# A minibinder against a Lactococcus nuclear transport factor 2 family protein

The target, a nuclear transport factor 2 family protein from Lactococcus, or possibly one domain of it: MEDAKKIIILYKDLNDWMVSKQTARLGRLFTEEAYLKHMTGYIQPITEWLEQIDSGEIKYFESTEENVKVLEINNHSAKLLGKNQVKAQVWGSMWSGGLQQIYHFVKINDVWRITGSEASSY

The starting binder, a helical protein of 69 residues: QELEIELDGKTFSESELRQAFAMLGSPEAKKLKELLEKVKQGDKEARKEAKELIRKYRPYVDEFIKKQQ

In silico complex, binder last:
Amino acid sequence: MEDAKKIIILYKDLNDWMVSKQTARLGRLFTEEAYLKHMTGYIQPITEWLEQIDSGEIKYFESTEENVKVLEINNHSAKLLGKNQVKAQVWGSMWSGGLQQIYHFVKINDVWRITGSEASSY
Amino acid sequence: QELEIELDGKTFSESELRQAFAMLGSPEAKKLKELLEKVKQGDKEARKEAKELIRKYRPYVDEFIKKQQ
């Protein structure tokens, strides 16, 4: 399977598992020191994010793919732009809207993993 | 009656604020939730802190509310 298609499938799995709360599966998609950078500049460790999903502090109800583009890819790394319409609850408060994220990937032992992301709204 | 926060000539409802801050993320959403609960209990210092927090993220809050219209 072409690497670009693998990255796109990984992004689809990521969003599906966020909604289905498959935190063990989510964790395997990331490197140990992966981060999620919020639009405010807060850099969240992946372990914190997974704990918040497990506890229900963050709940994803819907994440509908609107646009996905592989920005860069070579034999060792990749960058993907994803735009999804999200419906989520954070600390008991609902929001719905467009979430744009740039995901960074590395290929380790023929397996693609996420090293981090940066979010913005659209 | 829903709680409202007046800031710089504009009035924000609790619902708008909680939704906007949920978009911003976990630390901001948590902080706002805690402050607004204290405001409901009459805490004047919490009201001042809530206004400062809203002012800090004002461009994001304004954009979020605009997109809901």

The site is built largely from the target's strands and loops. Binder helix 1 lies against the target's Met39, Val90, Ser93 and Trp95. Helix 2 meets the target's Thr40, Tyr42, Gln52 and Trp91, while helix 3 reaches its Met39, Thr40 and Tyr122. Every structure and binding outcome here comes from computation, with nothing measured. Replacements always refer to the binder, and each mutant is made from and compared with the current lead, initially the starting design.

## Around the target's Tyr122 and Met39

K67M is predicted to be strongly destabilizing for binding. The binder's Lys67, in helix 3, hydrogen bonds to the backbone of target Tyr122, which a methionine side chain cannot do. The mutant cannot be placed reliably on the target, so blaming that bond is only a guess.

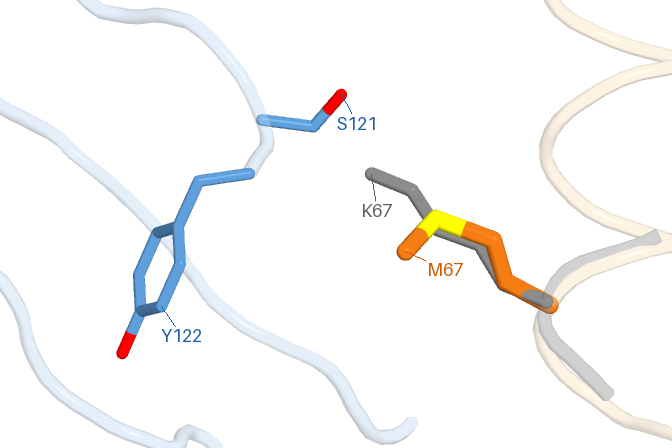
K67M overlaid on the earlier pose near target Ser121 and Tyr122, with the old side chain gray, the new one orange and target residues blue. In every panel, a dashed line is a polar contact in that particular model; the text follows the consensus of the predictions, so the two can differ.

With M23L, the binder likely ranks far below the current lead. Its Met23, in helix 1, rests against target Met39 and Trp95. Leucine is also hydrophobic, but no dependable complex emerges; perhaps its shorter, branched shape fits poorly.

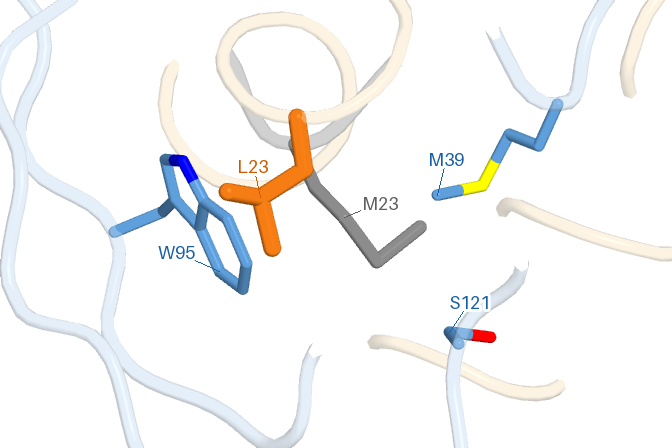
M23L overlaid on the earlier pose, with target Met39, Trp95 and Ser121.

For M23Y, the model expects binding to rise. Tyrosine keeps the contacts with target Met39 and Trp95, reaches Ser121 and hydrogen bonds to the backbone of Gly98. A long aromatic side chain with a polar tip seems to suit this spot. Binder Gln68 also gains a bond to the target's Ser96 backbone, although binder Leu24 and Ala29 lose packing. This mutant becomes the current lead.

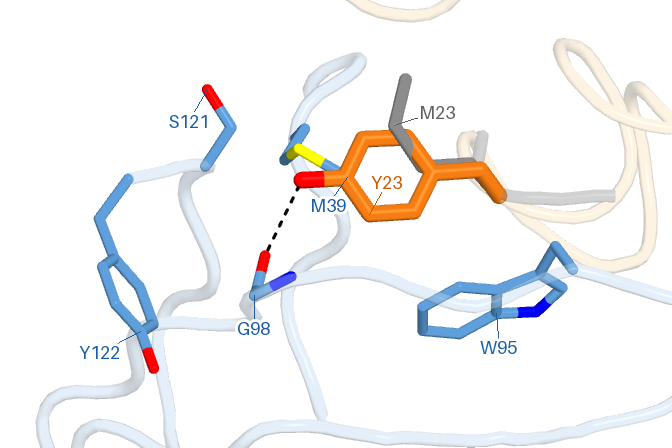
M23Y with target Met39, Trp95, Gly98, Ser121 and Tyr122.

## Along the target's Val90 to Trp95 stretch

S26P is predicted to be roughly neutral. The binder's Ser26, in helix 2, hydrogen bonds to target Gln52 and Trp91. Proline instead nestles against target His38, Ile58 and Val90, with a backbone bond to Trp91. Packing apparently compensates for the lost hydroxyl, and the lead stays as it is.

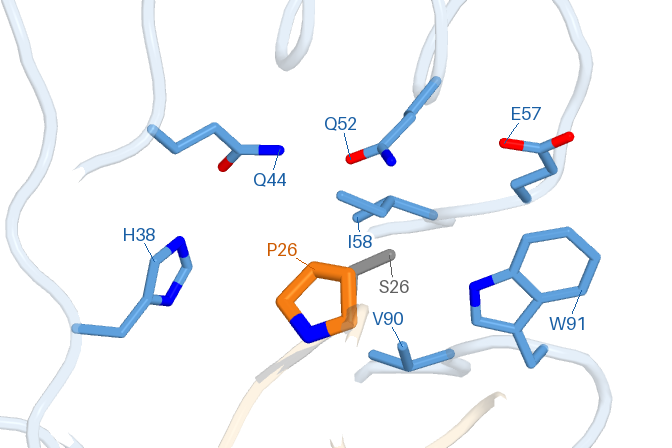
S26P with target His38, Gln52, Ile58, Val90 and Trp91.

R18Y likely places the binder below the current lead. In helix 1, both arginine and tyrosine only graze target Ser93, and binder Lys33 gains a bond to the target's Trp91 backbone. These contacts do not explain the decline.

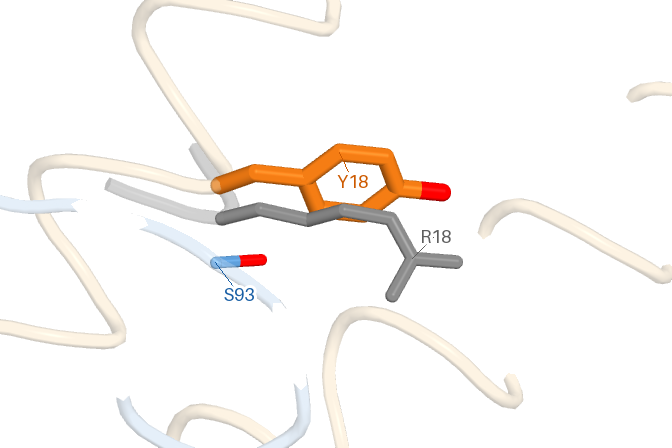
R18Y beside target Ser93.

For R18Y/K30Q/Q68K, binding is expected to fall sharply. Besides Arg18, this replaces binder Lys30, which lies against target Trp91, and Gln68, which bonds to the target's Ser96 backbone. No trustworthy arrangement results. R18Y is unfavorable alone, but the further loss cannot be assigned to any one replacement.

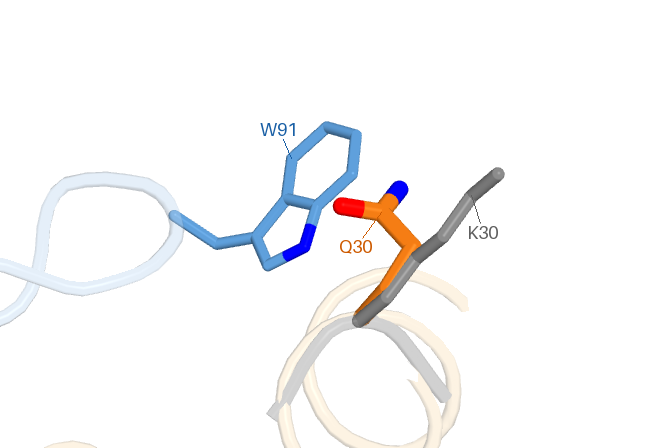
K30Q overlaid on the earlier pose beside target Trp91.

A22N comes out as strongly destabilizing in the prediction. The binder's Ala22, in helix 1, tucks against target Val90, Ser93 and Trp95, and its backbone bonds to Trp95. The mutant finds no convincing position, plausibly because this snug site has little room for a larger, polar group.

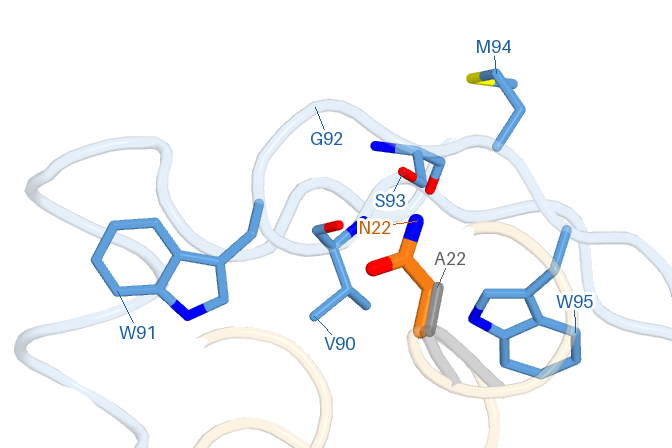
A22N overlaid on the earlier pose, with target Val90 through Trp95.

With R18H, predicted binding ranks far beneath the current lead. Histidine still brushes target Ser93, but the binder shifts: its Ala22 leaves Ser93, and its Ser26 loses the bonds to target Gln52 and Trp91. Arginine's length or charge may help position the binder in ways its slight contact does not reveal.

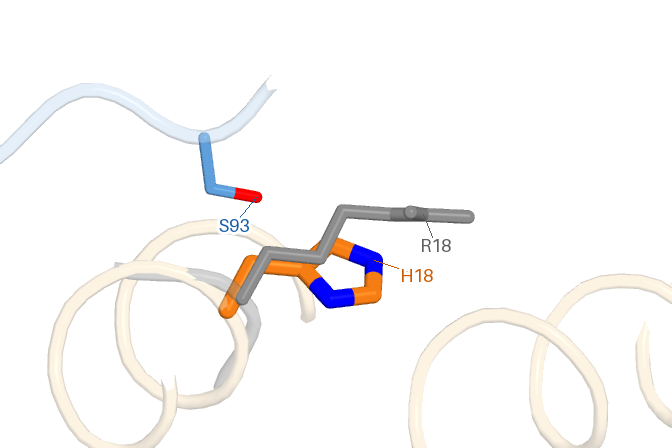
R18H beside target Ser93.

## Helices 2 and 3, facing Thr40, Trp91 and Ser121 of the target

For E28Y/K30R/F64M, the model expects a steep drop in binding. In the lead, binder Glu28 touches and hydrogen bonds to target Thr40, Lys30 meets target Trp91, and Phe64 skims target Trp95 and Ser96. The mutant's placement is uncertain, and the three effects cannot be separated.

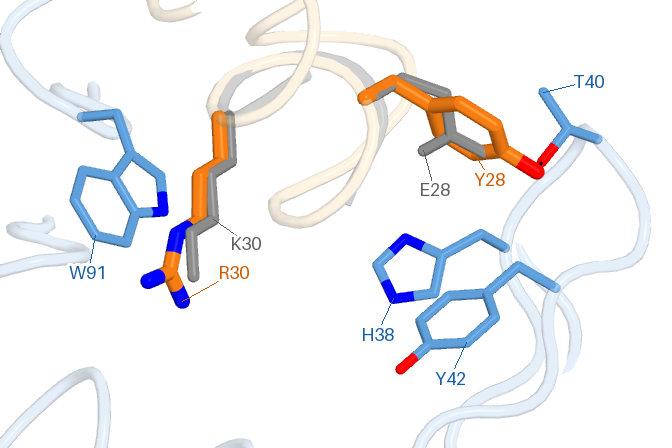
E28Y and K30R with target His38, Thr40, Tyr42 and Trp91.

P27F/K30M/F64Q is also predicted to be heavily destabilizing. It alters binder Lys30 and Phe64 again, along with Pro27, which sits against target Tyr42. With no credible complex to inspect, no single replacement can be blamed.

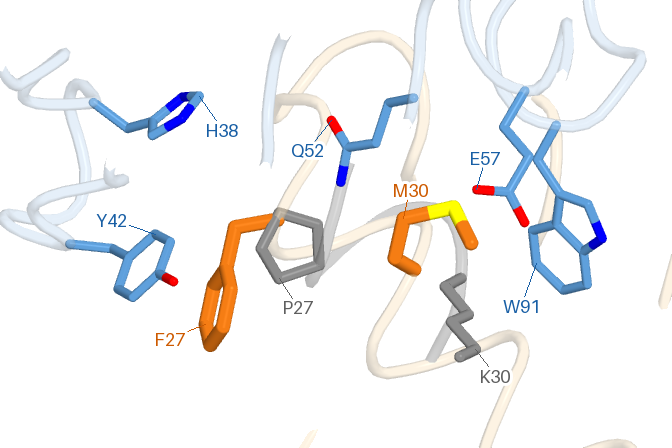
P27F and K30M with target His38, Tyr42, Gln52, Glu57 and Trp91.

With A29V, the binder likely falls far behind the current lead. Its Ala29, in helix 2, only brushes target Val90 and Trp91. Valine presses against Trp91, but binder Glu28 loses both its bond and its packing with target Thr40. The added bulk may lever the helix away, so a new hydrophobic contact is not automatically a gain.

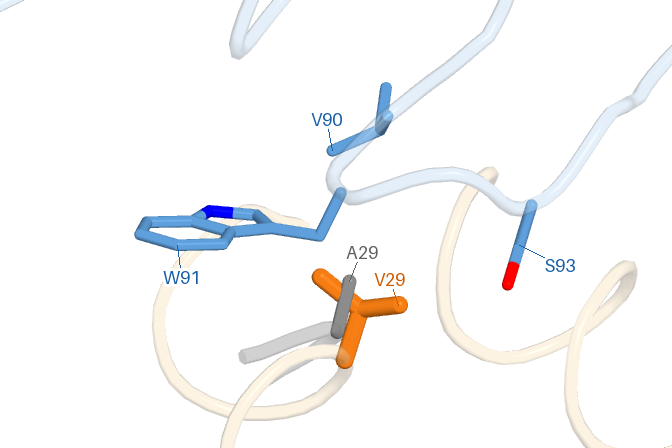
A29V with target Val90, Trp91 and Ser93.

For S26N, binding is expected to weaken. Asparagine preserves serine's bonds to target Gln52 and Trp91, yet binder Glu28 loses its bond to target Thr40, and binder Tyr60 its packing against target Met39. Keeping those local bonds with a longer side chain perhaps displaces the neighbors.

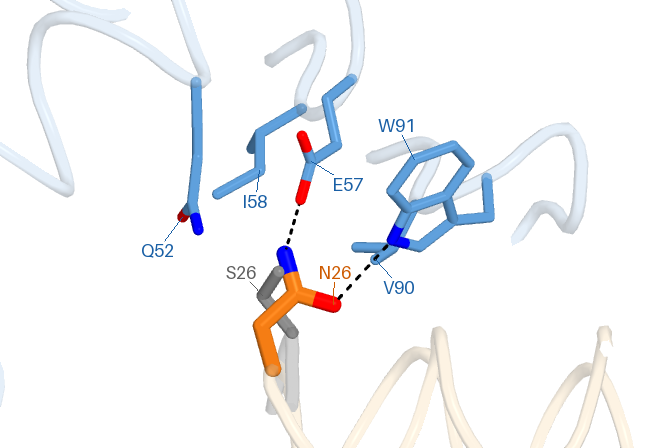
S26N with target Gln52, Glu57, Ile58, Val90 and Trp91.

E63F has a roughly neutral predicted effect and is not carried forward. The binder's Glu63, in helix 3, hardly reaches target Ser121. Phenylalanine lies against both Ser121 and Tyr122, while binder Lys67 loses its bond to Tyr122. Gain and loss may cancel, which suggests that this bond alone does not explain K67M.

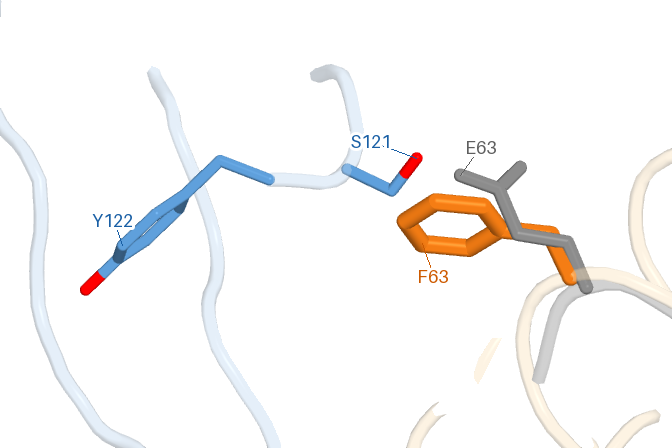
E63F with target Ser121 and Tyr122.

K30Y likely ranks the binder far below the current lead. Tyrosine contacts target Trp91 as lysine does, but binder Ser26 loses its bonds to target Gln52 and Trp91, and binder Glu28 its bond to target Thr40. A rigid ring seems to unsettle helix 2 where flexible lysine fits.

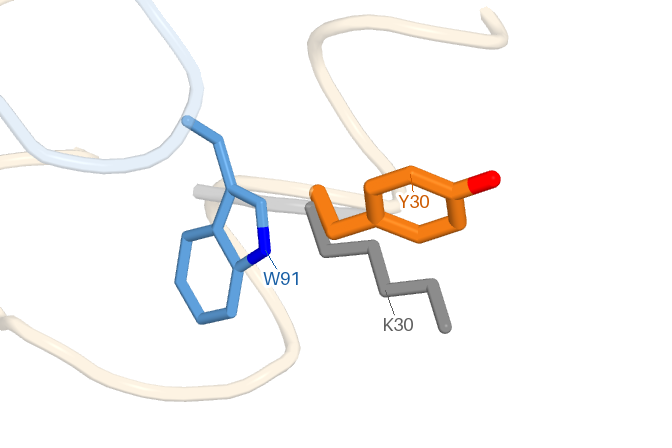
K30Y beside target Trp91.

## Helices 1 and 2, from the target's Met94 to Tyr42

For Q19S, the model expects stronger binding. The binder's Gln19, in helix 1, makes only glancing contact with target Met94 and Trp95. Serine hydrogen bonds to the Met94 backbone, and binder Leu24 regains its packing against target Met39. The short side chain presumably puts its hydroxyl at a suitable distance. The current lead now carries Q19S/M23Y.

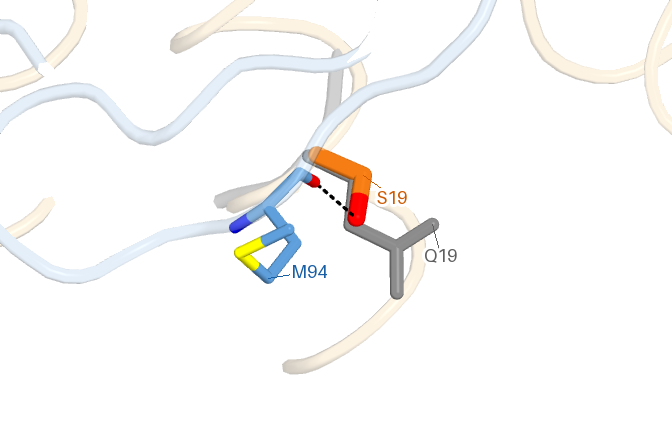
Q19S beside target Met94.

A22S is predicted to destabilize binding. Serine adds bonds to the backbone of target Val90 and Ser93, but gives up alanine's packing against Val90 and Trp95, and binder Ala29 also leaves Val90. As with asparagine, polarity seems a poor exchange for a close nonpolar fit.

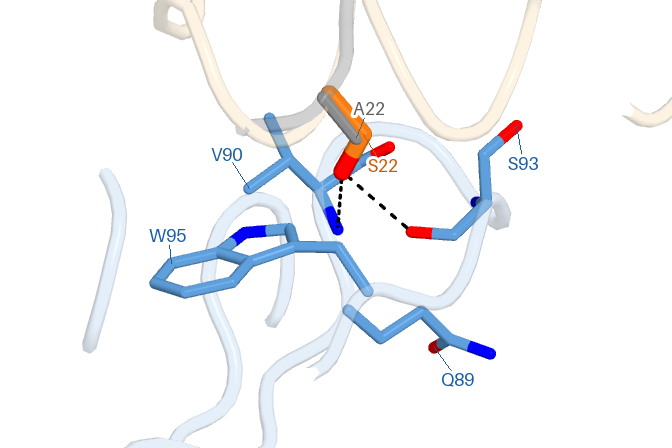
A22S with target Gln89, Val90, Ser93 and Trp95.

With S26P/P27L/I54V, the binder likely ranks above the current lead, and all three replacements are kept. Binder Pro26 trades serine's side-chain bonds for packing against target His38, Tyr42 and Ile58, retaining the backbone bond to Trp91. Leu27 maintains the contact with target Tyr42, while position 54, in helix 3, has no steady target contact before or after. Binder Leu24 gains backbone-to-backbone bonds with target Met39 and Thr40, and Tyr23 reaches target Gly97, though a few contacts fade, including binder Tyr60's bond to Met39. Moving the proline may reshape the start of helix 2, but S26P alone was neutral on an earlier lead, so credit belongs to the combination.

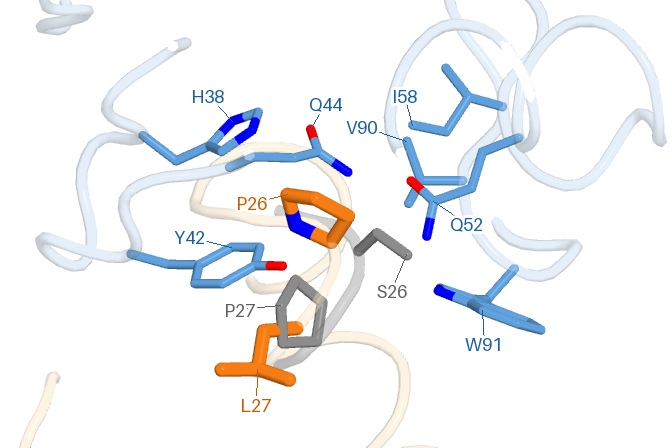
S26P and P27L with target His38, Tyr42, Gln52, Ile58, Val90 and Trp91.

## What this target wants from a binder

The best design overall carries Q19S/M23Y/S26P/P27L/I54V, has a confidently modelled interface and is predicted to bind far better than the start: QELEIELDGKTFSESELRSAFAYLGPLEAKKLKELLEKVKQGDKEARKEAKELVRKYRPYVDEFIKKQQ

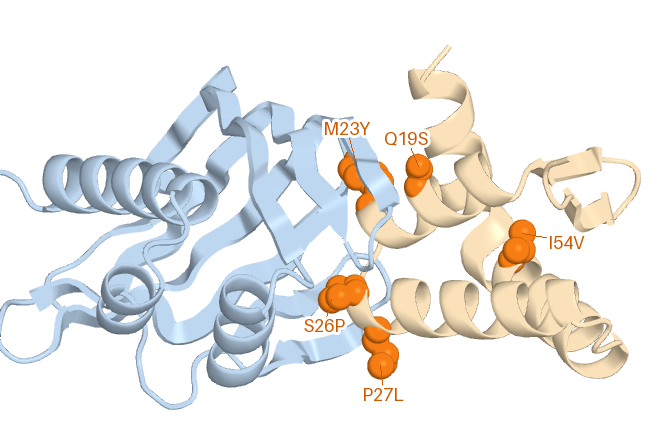
The whole final complex, with the target pale blue, the binder pale orange and the side chains that differ from the start as orange spheres.

In binder helix 1, the predictions favor a small hydrogen-bonding serine at 19 facing the target's Met94 backbone, and a small nonpolar alanine at 22 against target Val90, Ser93 and Trp95. They favor tyrosine at 23, spanning target Met39 and Trp95 to reach the Gly98 backbone, and keeping Arg18 near target Ser93.

In helix 2, they favor Pro26 and Leu27 against target Tyr42, as introduced together with Val54. They also favor alanine at 29, lysine at 30 beside target Trp91, and preserving binder Glu28's bond to target Thr40, whose loss repeatedly accompanies weaker predicted binding. In helix 3, Lys67 is preferred to methionine near target Tyr122, while binder Tyr57, Phe64 and Gln68 contribute contacts that are never tested by a single replacement.

The predictions argue against tyrosine or histidine at 18, polar side chains at 22, leucine at 23, asparagine at 26, and extra bulk at 29 or 30. Above all, they favor new contacts that leave the neighboring helices well seated.